# Fitting a minibinder to a Fusobacterium GIY-YIG protein

How can one small protein satisfy a strand's backbone hydrogen bonds, cover an oily patch between helices and accommodate the charges around it? This site on a GIY-YIG domain-containing protein from Fusobacterium poses that problem. Every structure and binding effect described here comes from computation, not experiment.

Target sequence: MKYYVYFLRCEDDSIYIGISRNVEKRFQEHLEKKGAKYTKSHPVTKILFSMACESKSEALKLEYFFKSWTKKQKEKFLQKASEEWGRSLYQRKKWEAKEERKKYKKRIDRFSIL

Starting binder: EVIKLDFSGMSPEELAKELAKFLSIVMGVPDGFSIEYDKENRKLYYEINGEEKPIGDVKKDDRAEIKRVIFKAFPELEEALEAQ

Backbone model:
């Protein structure tokens, strides 16, 4: 059974993060103010992002990680994720060939791998 | 408008590619960074600016093992993801 980590937009422009086995059903629960303490006082408006996880443990780890972000970091992530996996995802994947990935070259010292 | 990210159904080779993109976004690395899985030799490596460096060996050709090795190589993310 898959778990998902998800982001919701609230009416006050804040972002709520949670996990669920069914994001659409959970969103409906939030709309009815039956979801979480936070969303009872901060009405939800829409789903922004969801990510399928291999296990509940993975979903909980990702939830914890994402919750440590500032709102600005969450917004930047959402913008970048939309660019990478949004509506144009299939066009990007069609263009990205395995051989072409080996030709994109950046200095490795810009990336921290510890 | 909803971004739905799901790696299930991907081969281990495709998962390595998508995880590299995910990690690049999460860590704020703005330009090309890739991860490649050498299935024949059970090795993961990454590439930036034409320089290839090892990440590590995988014990089993499956998605969970690929994720484990990749996340172990990125301690900041691994530490956050394993803190439960």
């Amino acid at each position: 059974m898959k778990y998902y980590v998800y982001f919701l937009r609230c009416e006050d422009d804040s972002i709520y993060i949670g996990i669920s086995r069914n994001v659409e059903k959970r969103f409906q629960e939030h709309l009815e103010k039956k979801g979480a303490k936070y969303t009872k006082s901060h009405p939800v408006t829409k789903i922004l992002f969801s990510m399928a996880c291999e296990s509940k443990s993975e979903a909980l780890k990702l939830e914890y990680f994402f919750k440590s972000w500032t709102k600005k970091q969450k917004e930047k992530f959402l913008q970048k994720a939309s660019e990478e996996w949004g509506r144009s995802l299939y066009q990007r994947k069609k263009w990205e060939a395995k051989e072409e990935r080996k030709k994109y070259k950046k200095r490795i010292d810009r990336f921290s791998i510890l | 408008e909803v971004i739905k990210l799901d790696f299930s159904g991907m081969s281990p080779e495709e998962l390595a590619k998508e995880l590299a993109k995910f990690l690049s976004i999460v860590m704020g690395v703005p330009d090309g960074f890739s991860i490649e899985y050498d299935k024949e030799n059970r090795k993961l490596y990454y590439e930036i600016n034409g320089e290839e460096k090892p990440i590590g060996d995988v014990k089993k050709d499956d998605r969970a093992e690929i994720k484990r090795v990749i996340f172990k190589a990125f301690p900041e993310l691994e530490e956050a993801l394993e803190a439960q």

The binder's first strand pairs with target L48, S50 and A52. Its first helix covers target F77 and W85, and its third meets target F65. Each round changes the reference, the best design so far. Residues belong to the binder unless marked as the target's.

## Round 1: K21I, D57T

Should K21I with D57T be considered a gain-of-binding variant?

Result: No, it loses much of its predicted binding. In the first helix, K21 forms a salt bridge with target E84, which isoleucine cannot do; D57 has no steady contact. The variant cannot be placed reliably, and neither change can be blamed alone.

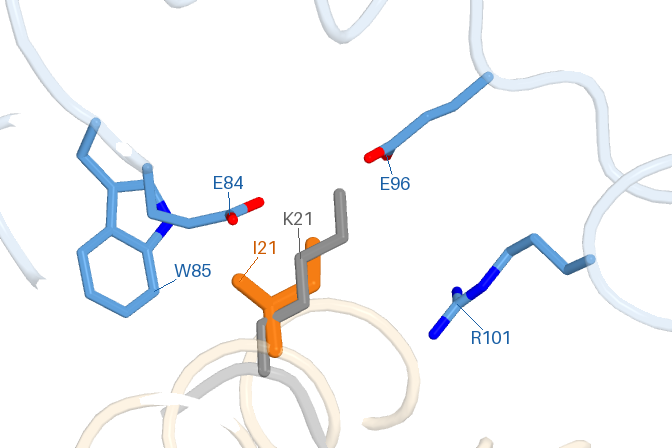
K21I overlaid on the earlier pose, with the old side chain gray, the new one orange and target E84, W85, E96 and R101 blue. The close-ups each come from a single predicted structure, whose polar contacts are dashed; the text goes by what most predictions agree on, which may be fewer bonds.

## Round 2: F7L

In what direction, if any, would F7L move binding?

Result: Sharply downward, in the prediction. Either side chain at this loop position only grazes target M51. However, the binder shifts and V26 leaves target F77, so the harm may be indirect.

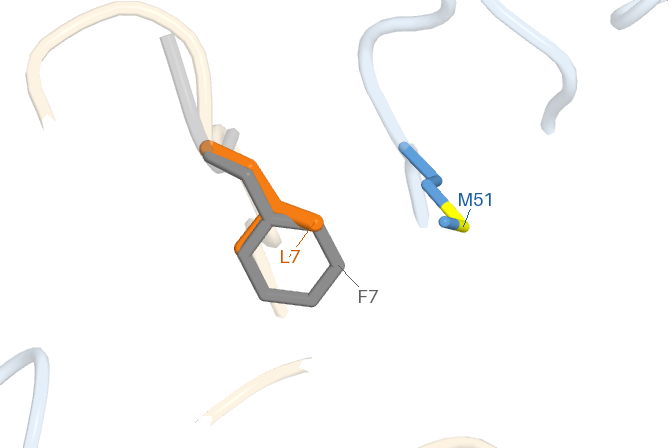
F7L beside target M51.

## Round 3: E13W

Would you expect E13W to help the binder engage the target?

Result: No, it is predicted to hinder engagement severely. E13, in the first helix, has no lasting target contact, and the variant finds no dependable pose. The contacts do not explain the loss.

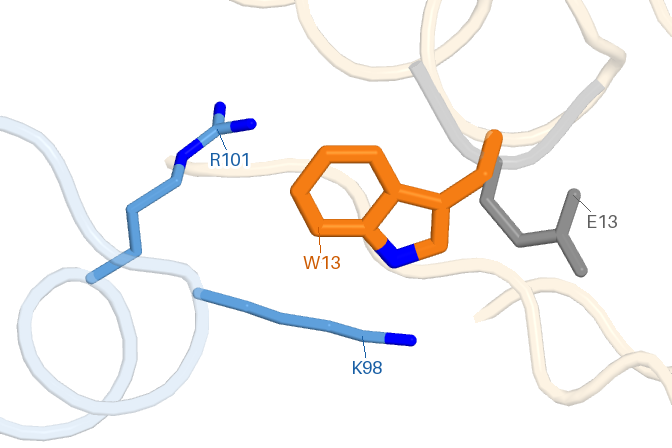
E13W overlaid on the earlier pose, near target K98 and R101.

## Round 4: K53F

Judge the K53F variant: does binding drop?

Result: Yes, predicted binding drops steeply. K53 sits in the fourth strand without a steady target partner. With phenylalanine the binder's placement becomes uncertain, for no reason evident in the contacts.

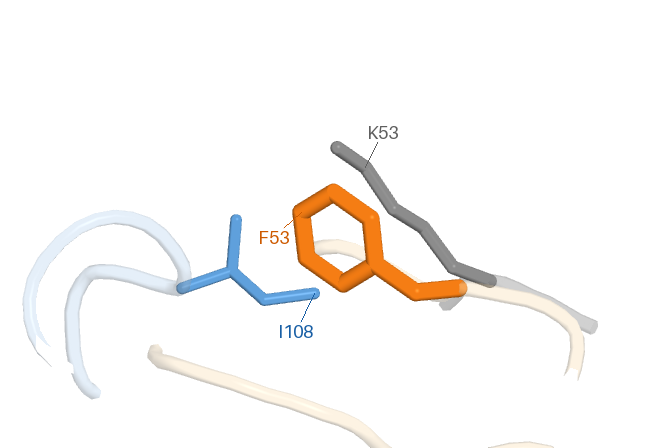
K53F overlaid on the earlier pose, near target I108.

## Round 5: I3V, I25V, E36K, A80L

Do I3V, I25V, E36K and A80L make a weaker binder?

Result: Yes, far weaker as modelled. V3 loses the backbone hydrogen bond to target L48 but reaches target W85. V25 keeps its partners, L80 adds target L62, and position 36 stays out of contact. The pose shifts, separating K21, F22 and V26 from target E84, F66 and W69, respectively. These losses plausibly outweigh the additions.

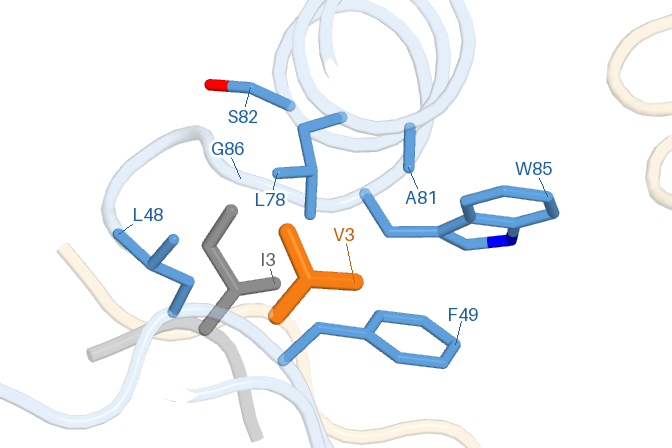
I3V among target L48, F49, A81, S82 and W85.

## Round 6: E18M, G28D

Does E18M with G28D count as a gain-of-binding variant?

Result: Yes, it gains predicted binding and becomes the reference. In the first helix, position 18 trades a hydrogen bond to target W85 for packing against target F77. In the following loop, D28 adds a salt bridge to target K76.

The pose shifts, costing F22 and I25 some contacts, while F7 settles against target M51 and E58 and bonds to the backbone of target A52. Both the oily methionine and the charge pair could contribute.

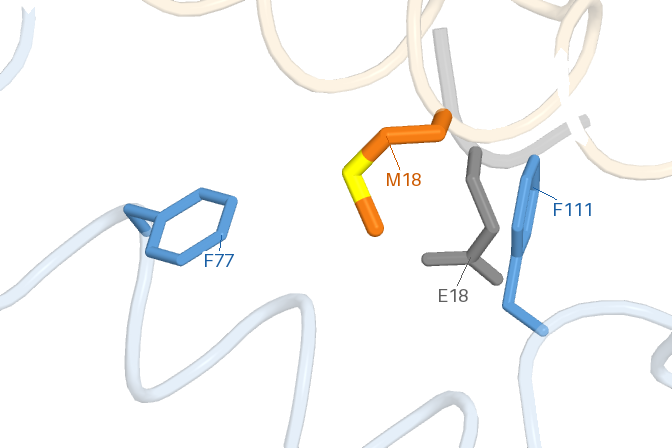
E18M near target F77 and F111, with the old binder overlaid on the new pose.

## Round 7: F7L

Which way, if any, would F7L move binding from this reference?

Result: Upward, by prediction, and the change is kept. L7 retains target M51, E58 and the bond to A52, while giving up target L62. K21 gains target F77, and R63 pairs with target E54. The contrast with round 2 suggests that leucine suits this position once the loop rests against the target.

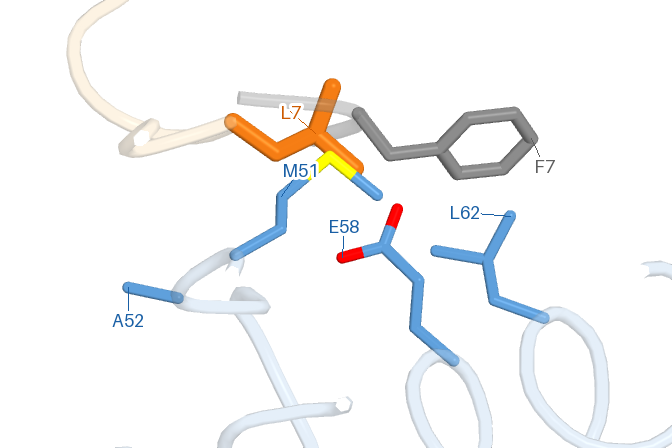
F7L with target M51, A52, E58 and L62.

## Round 8: I3F

Would you expect I3F to improve engagement?

Result: No, modelled engagement suffers badly. I3 bonds through its backbone to target L48 and S50 and nestles against target F49, A81 and S82. The variant has no reliable pose, perhaps because the ring fits this space poorly.

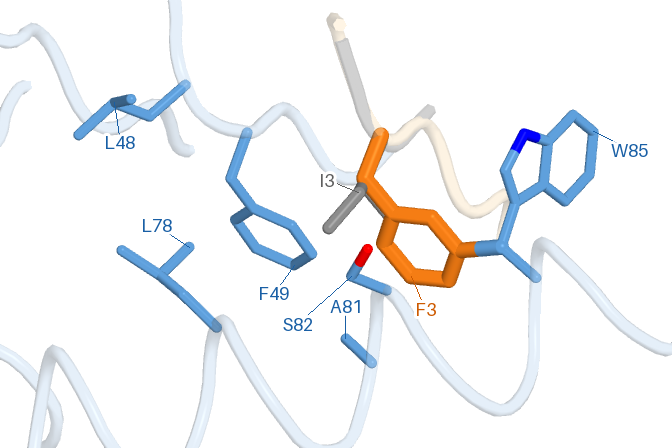
I3F among target L48, F49, A81 and S82.

## Round 9: S8W, M18L, K21W, E52Y

Consider S8W, M18L, K21W and E52Y together: does binding drop?

Result: Yes, computed binding drops. W8, W21 and Y52 still touch target K2, E84 and R110, respectively, but lose their hydrogen bond or salt bridges to them. Position 18 moves from target M51 and W85, its partners in this reference, to target F77. D28 also loses target K76. The extra bulk apparently fails to repay the lost polar bonds.

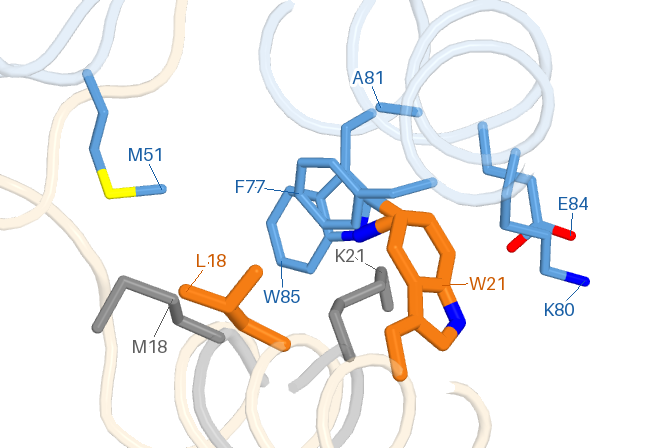
K21W and M18L with target M51, F77, K80, E84 and W85.

## Round 10: I3V, L7N

Do I3V and L7N weaken the binder?

Result: Yes, it is predicted to be much weaker, with no trustworthy pose. I3 and L7 flank the strand pairing, against target F49 and M51, respectively. Shrinking one and making the other polar may loosen both ends.

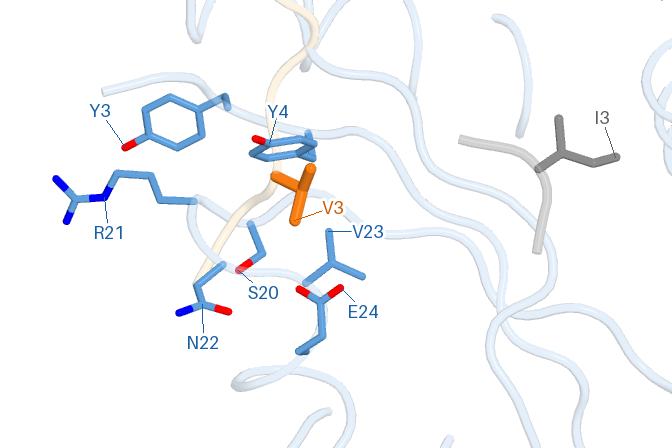
I3V overlaid on the earlier pose, with target Y3, Y4, R21 and E24.

## Round 11: D6N, M18Y, F22Y, Q84R

Should D6N, M18Y, F22Y and Q84R together be considered a gain?

Result: No, the predicted loss of binding is large, and the pose is unresolved. D6N removes the charge that pairs with target K2. The tyrosines bring hydroxyls to oily surfaces, where M18 meets target M51 and W85, and F22 meets target L62, F65, F66, W69 and F77. Q84 only brushes the target. Any of the changes could contribute.

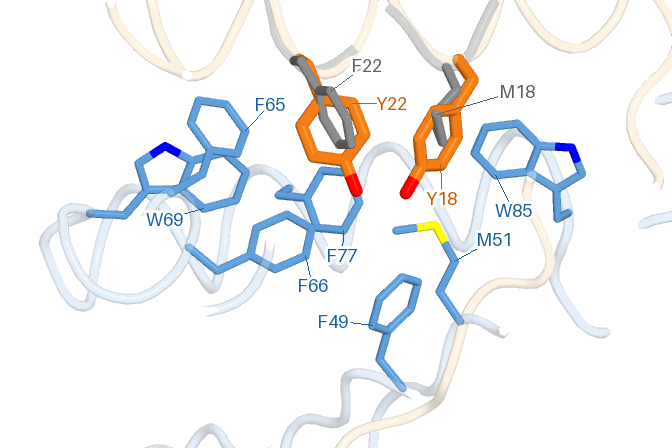
F22Y and M18Y overlaid on the earlier pose, with target M51, F65, F66, W69, F77 and W85.

## Round 12: S8E

In what direction, if any, would S8E move binding?

Result: Downward, as computed. This loop residue exchanges a hydrogen bond to target K2 for a salt bridge, but still lies against target E54. Repulsion between the glutamates may outweigh the attraction.

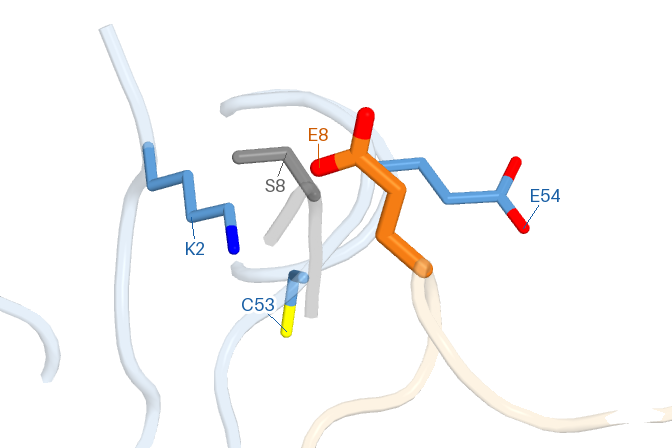
S8E beside target K2, C53 and E54.

## Round 13: L5V, K21I, I25V, L81Y

Would you expect L5V, K21I, I25V and L81Y to help?

Result: Yes, they are predicted to help, and all enter the reference. V5 keeps the strand pairing and target F49, M51 and W85. I21 gives up the salt bridge to target E84 but still covers target F77 and W85, which suit a nonpolar side chain. V25 gains a backbone hydrogen bond to target Q73, and Y81, in the third helix, extends from target F65 to K61 and L62.

No single change earns the credit, but round 1 evidently does not rule out K21I in every setting.

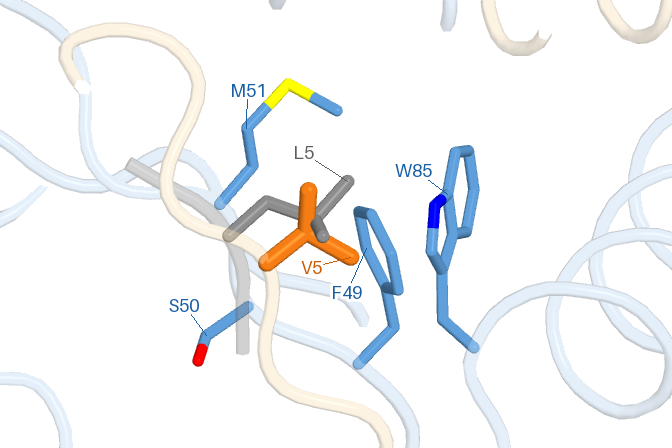
L5V with target F49, S50, M51 and W85.

## Round 14: D6F, Y37W

Judge D6F with Y37W: does binding fall?

Result: Yes, modelled binding falls. F6 still touches target A52 but loses the salt bridge to target K2. Position 37, in the second strand, has no steady contact either way, making the lost bridge the likelier cause.

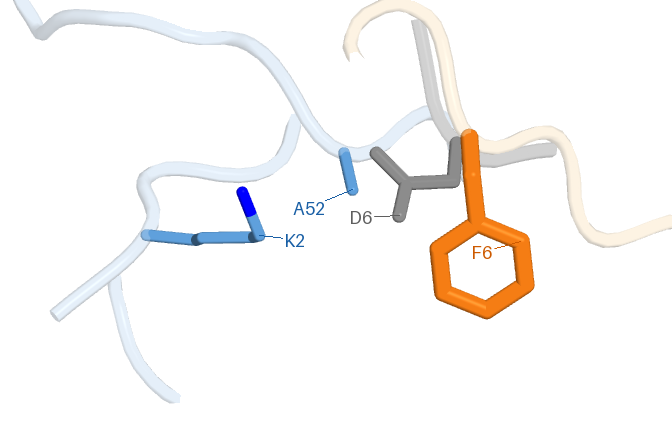
D6F beside target K2 and A52.

## Round 15: V25I

Does V25I make this a weaker binder?

Result: No, predicted binding is about unchanged, and V25 stays. Both residues contact target W69, Q73, K76 and F77. V29 loses its backbone hydrogen bond to target K76, at little apparent cost.

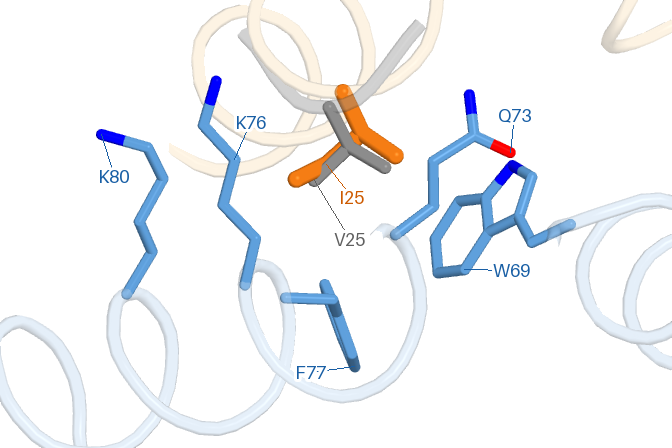
V25I among target W69, Q73, K76, F77 and K80.

## Round 16: V5A, K17L, E40Q, P54D

Do V5A, K17L, E40Q and P54D amount to a gain?

Result: No, the variant loses predicted binding. A5 preserves the strand pairing but no longer reaches target F49, possibly leaving a gap. V29 also loses its bond to target K76. Position 17 still touches target E84, while positions 40 and 54 have no steady partners.

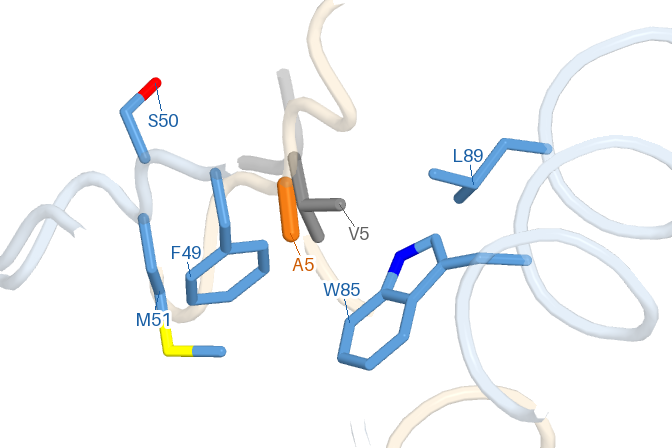
V5A with target F49, S50, M51 and W85.

## Round 17: V29L, Y81L

Which way, if any, would V29L and Y81L move binding?

Result: Computed binding stays roughly put, and the reference stands. In its loop, L29 keeps the backbone bond to target K76. L81 retains target F65 but loses K61 and L62, suggesting that tyrosine's extra reach is dispensable.

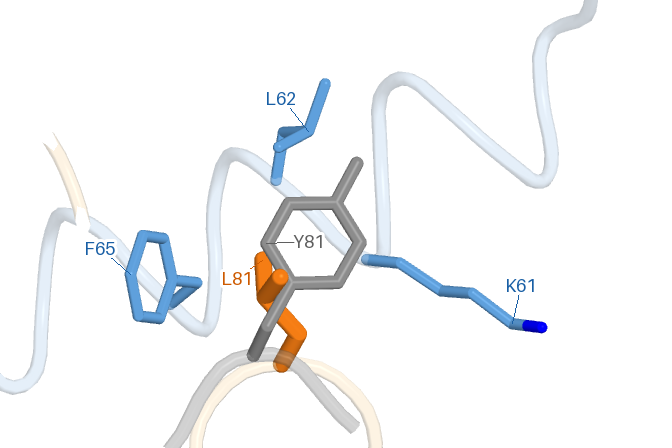
Y81L beside target K61, L62 and F65.

## Round 18: I3M, Y37E

Would you expect I3M and Y37E to aid engagement?

Result: No, they are predicted to hinder it. M3 exchanges target W85 for L78 and loses the backbone bond to target L48, while V29 releases target K76. Position 37 remains out of contact. Flexible methionine may support the strand less well than isoleucine, though Y37E could also matter.

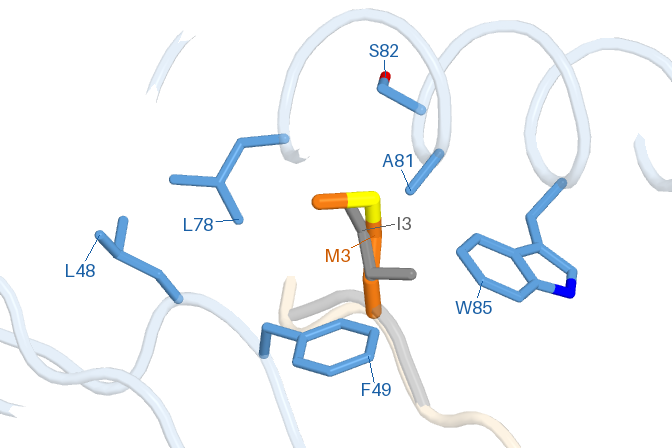
I3M among target L48, F49, L78 and W85.

## What this target wants

The best design comes from round 13 and is predicted to bind far better than the start. It carries L5V, F7L, E18M, K21I, I25V, G28D and L81Y.

Final binder: EVIKVDLSGMSPEELAKMLAIFLSVVMDVPDGFSIEYDKENRKLYYEINGEEKPIGDVKKDDRAEIKRVIFKAFPELEEAYEAQ

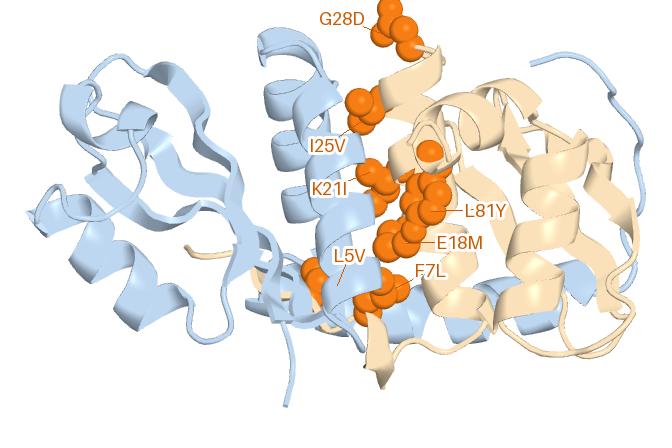
The final complex, with the target pale blue, the binder pale orange and side chains that differ from the start as orange spheres.

The predictions favor a strand paired with target L48, S50 and A52 and backed by medium-sized aliphatic side chains: isoleucine at position 3, valine at 5 and, once the loop is seated, leucine at 7. They also favor a nonpolar helix face over the target's aromatic patch, built from M18, I21, F22 and either valine or isoleucine at 25. Tyrosine or leucine at 81 covers target F65. Around the rim, D6 and D28 pair with target K2 and K76, and a small, neutral S8 sits beside target E54.

The predictions disfavor replacing I3 or putting glutamate at 8. Alanine at 5, an uncharged residue at 6, asparagine at 7 and tyrosines at 18 and 22 also look risky, though each appears only alongside other changes. Even positions without steady contacts, such as 13 and 53, can respond badly to an aromatic residue, so each change needs judging in the design that carries it.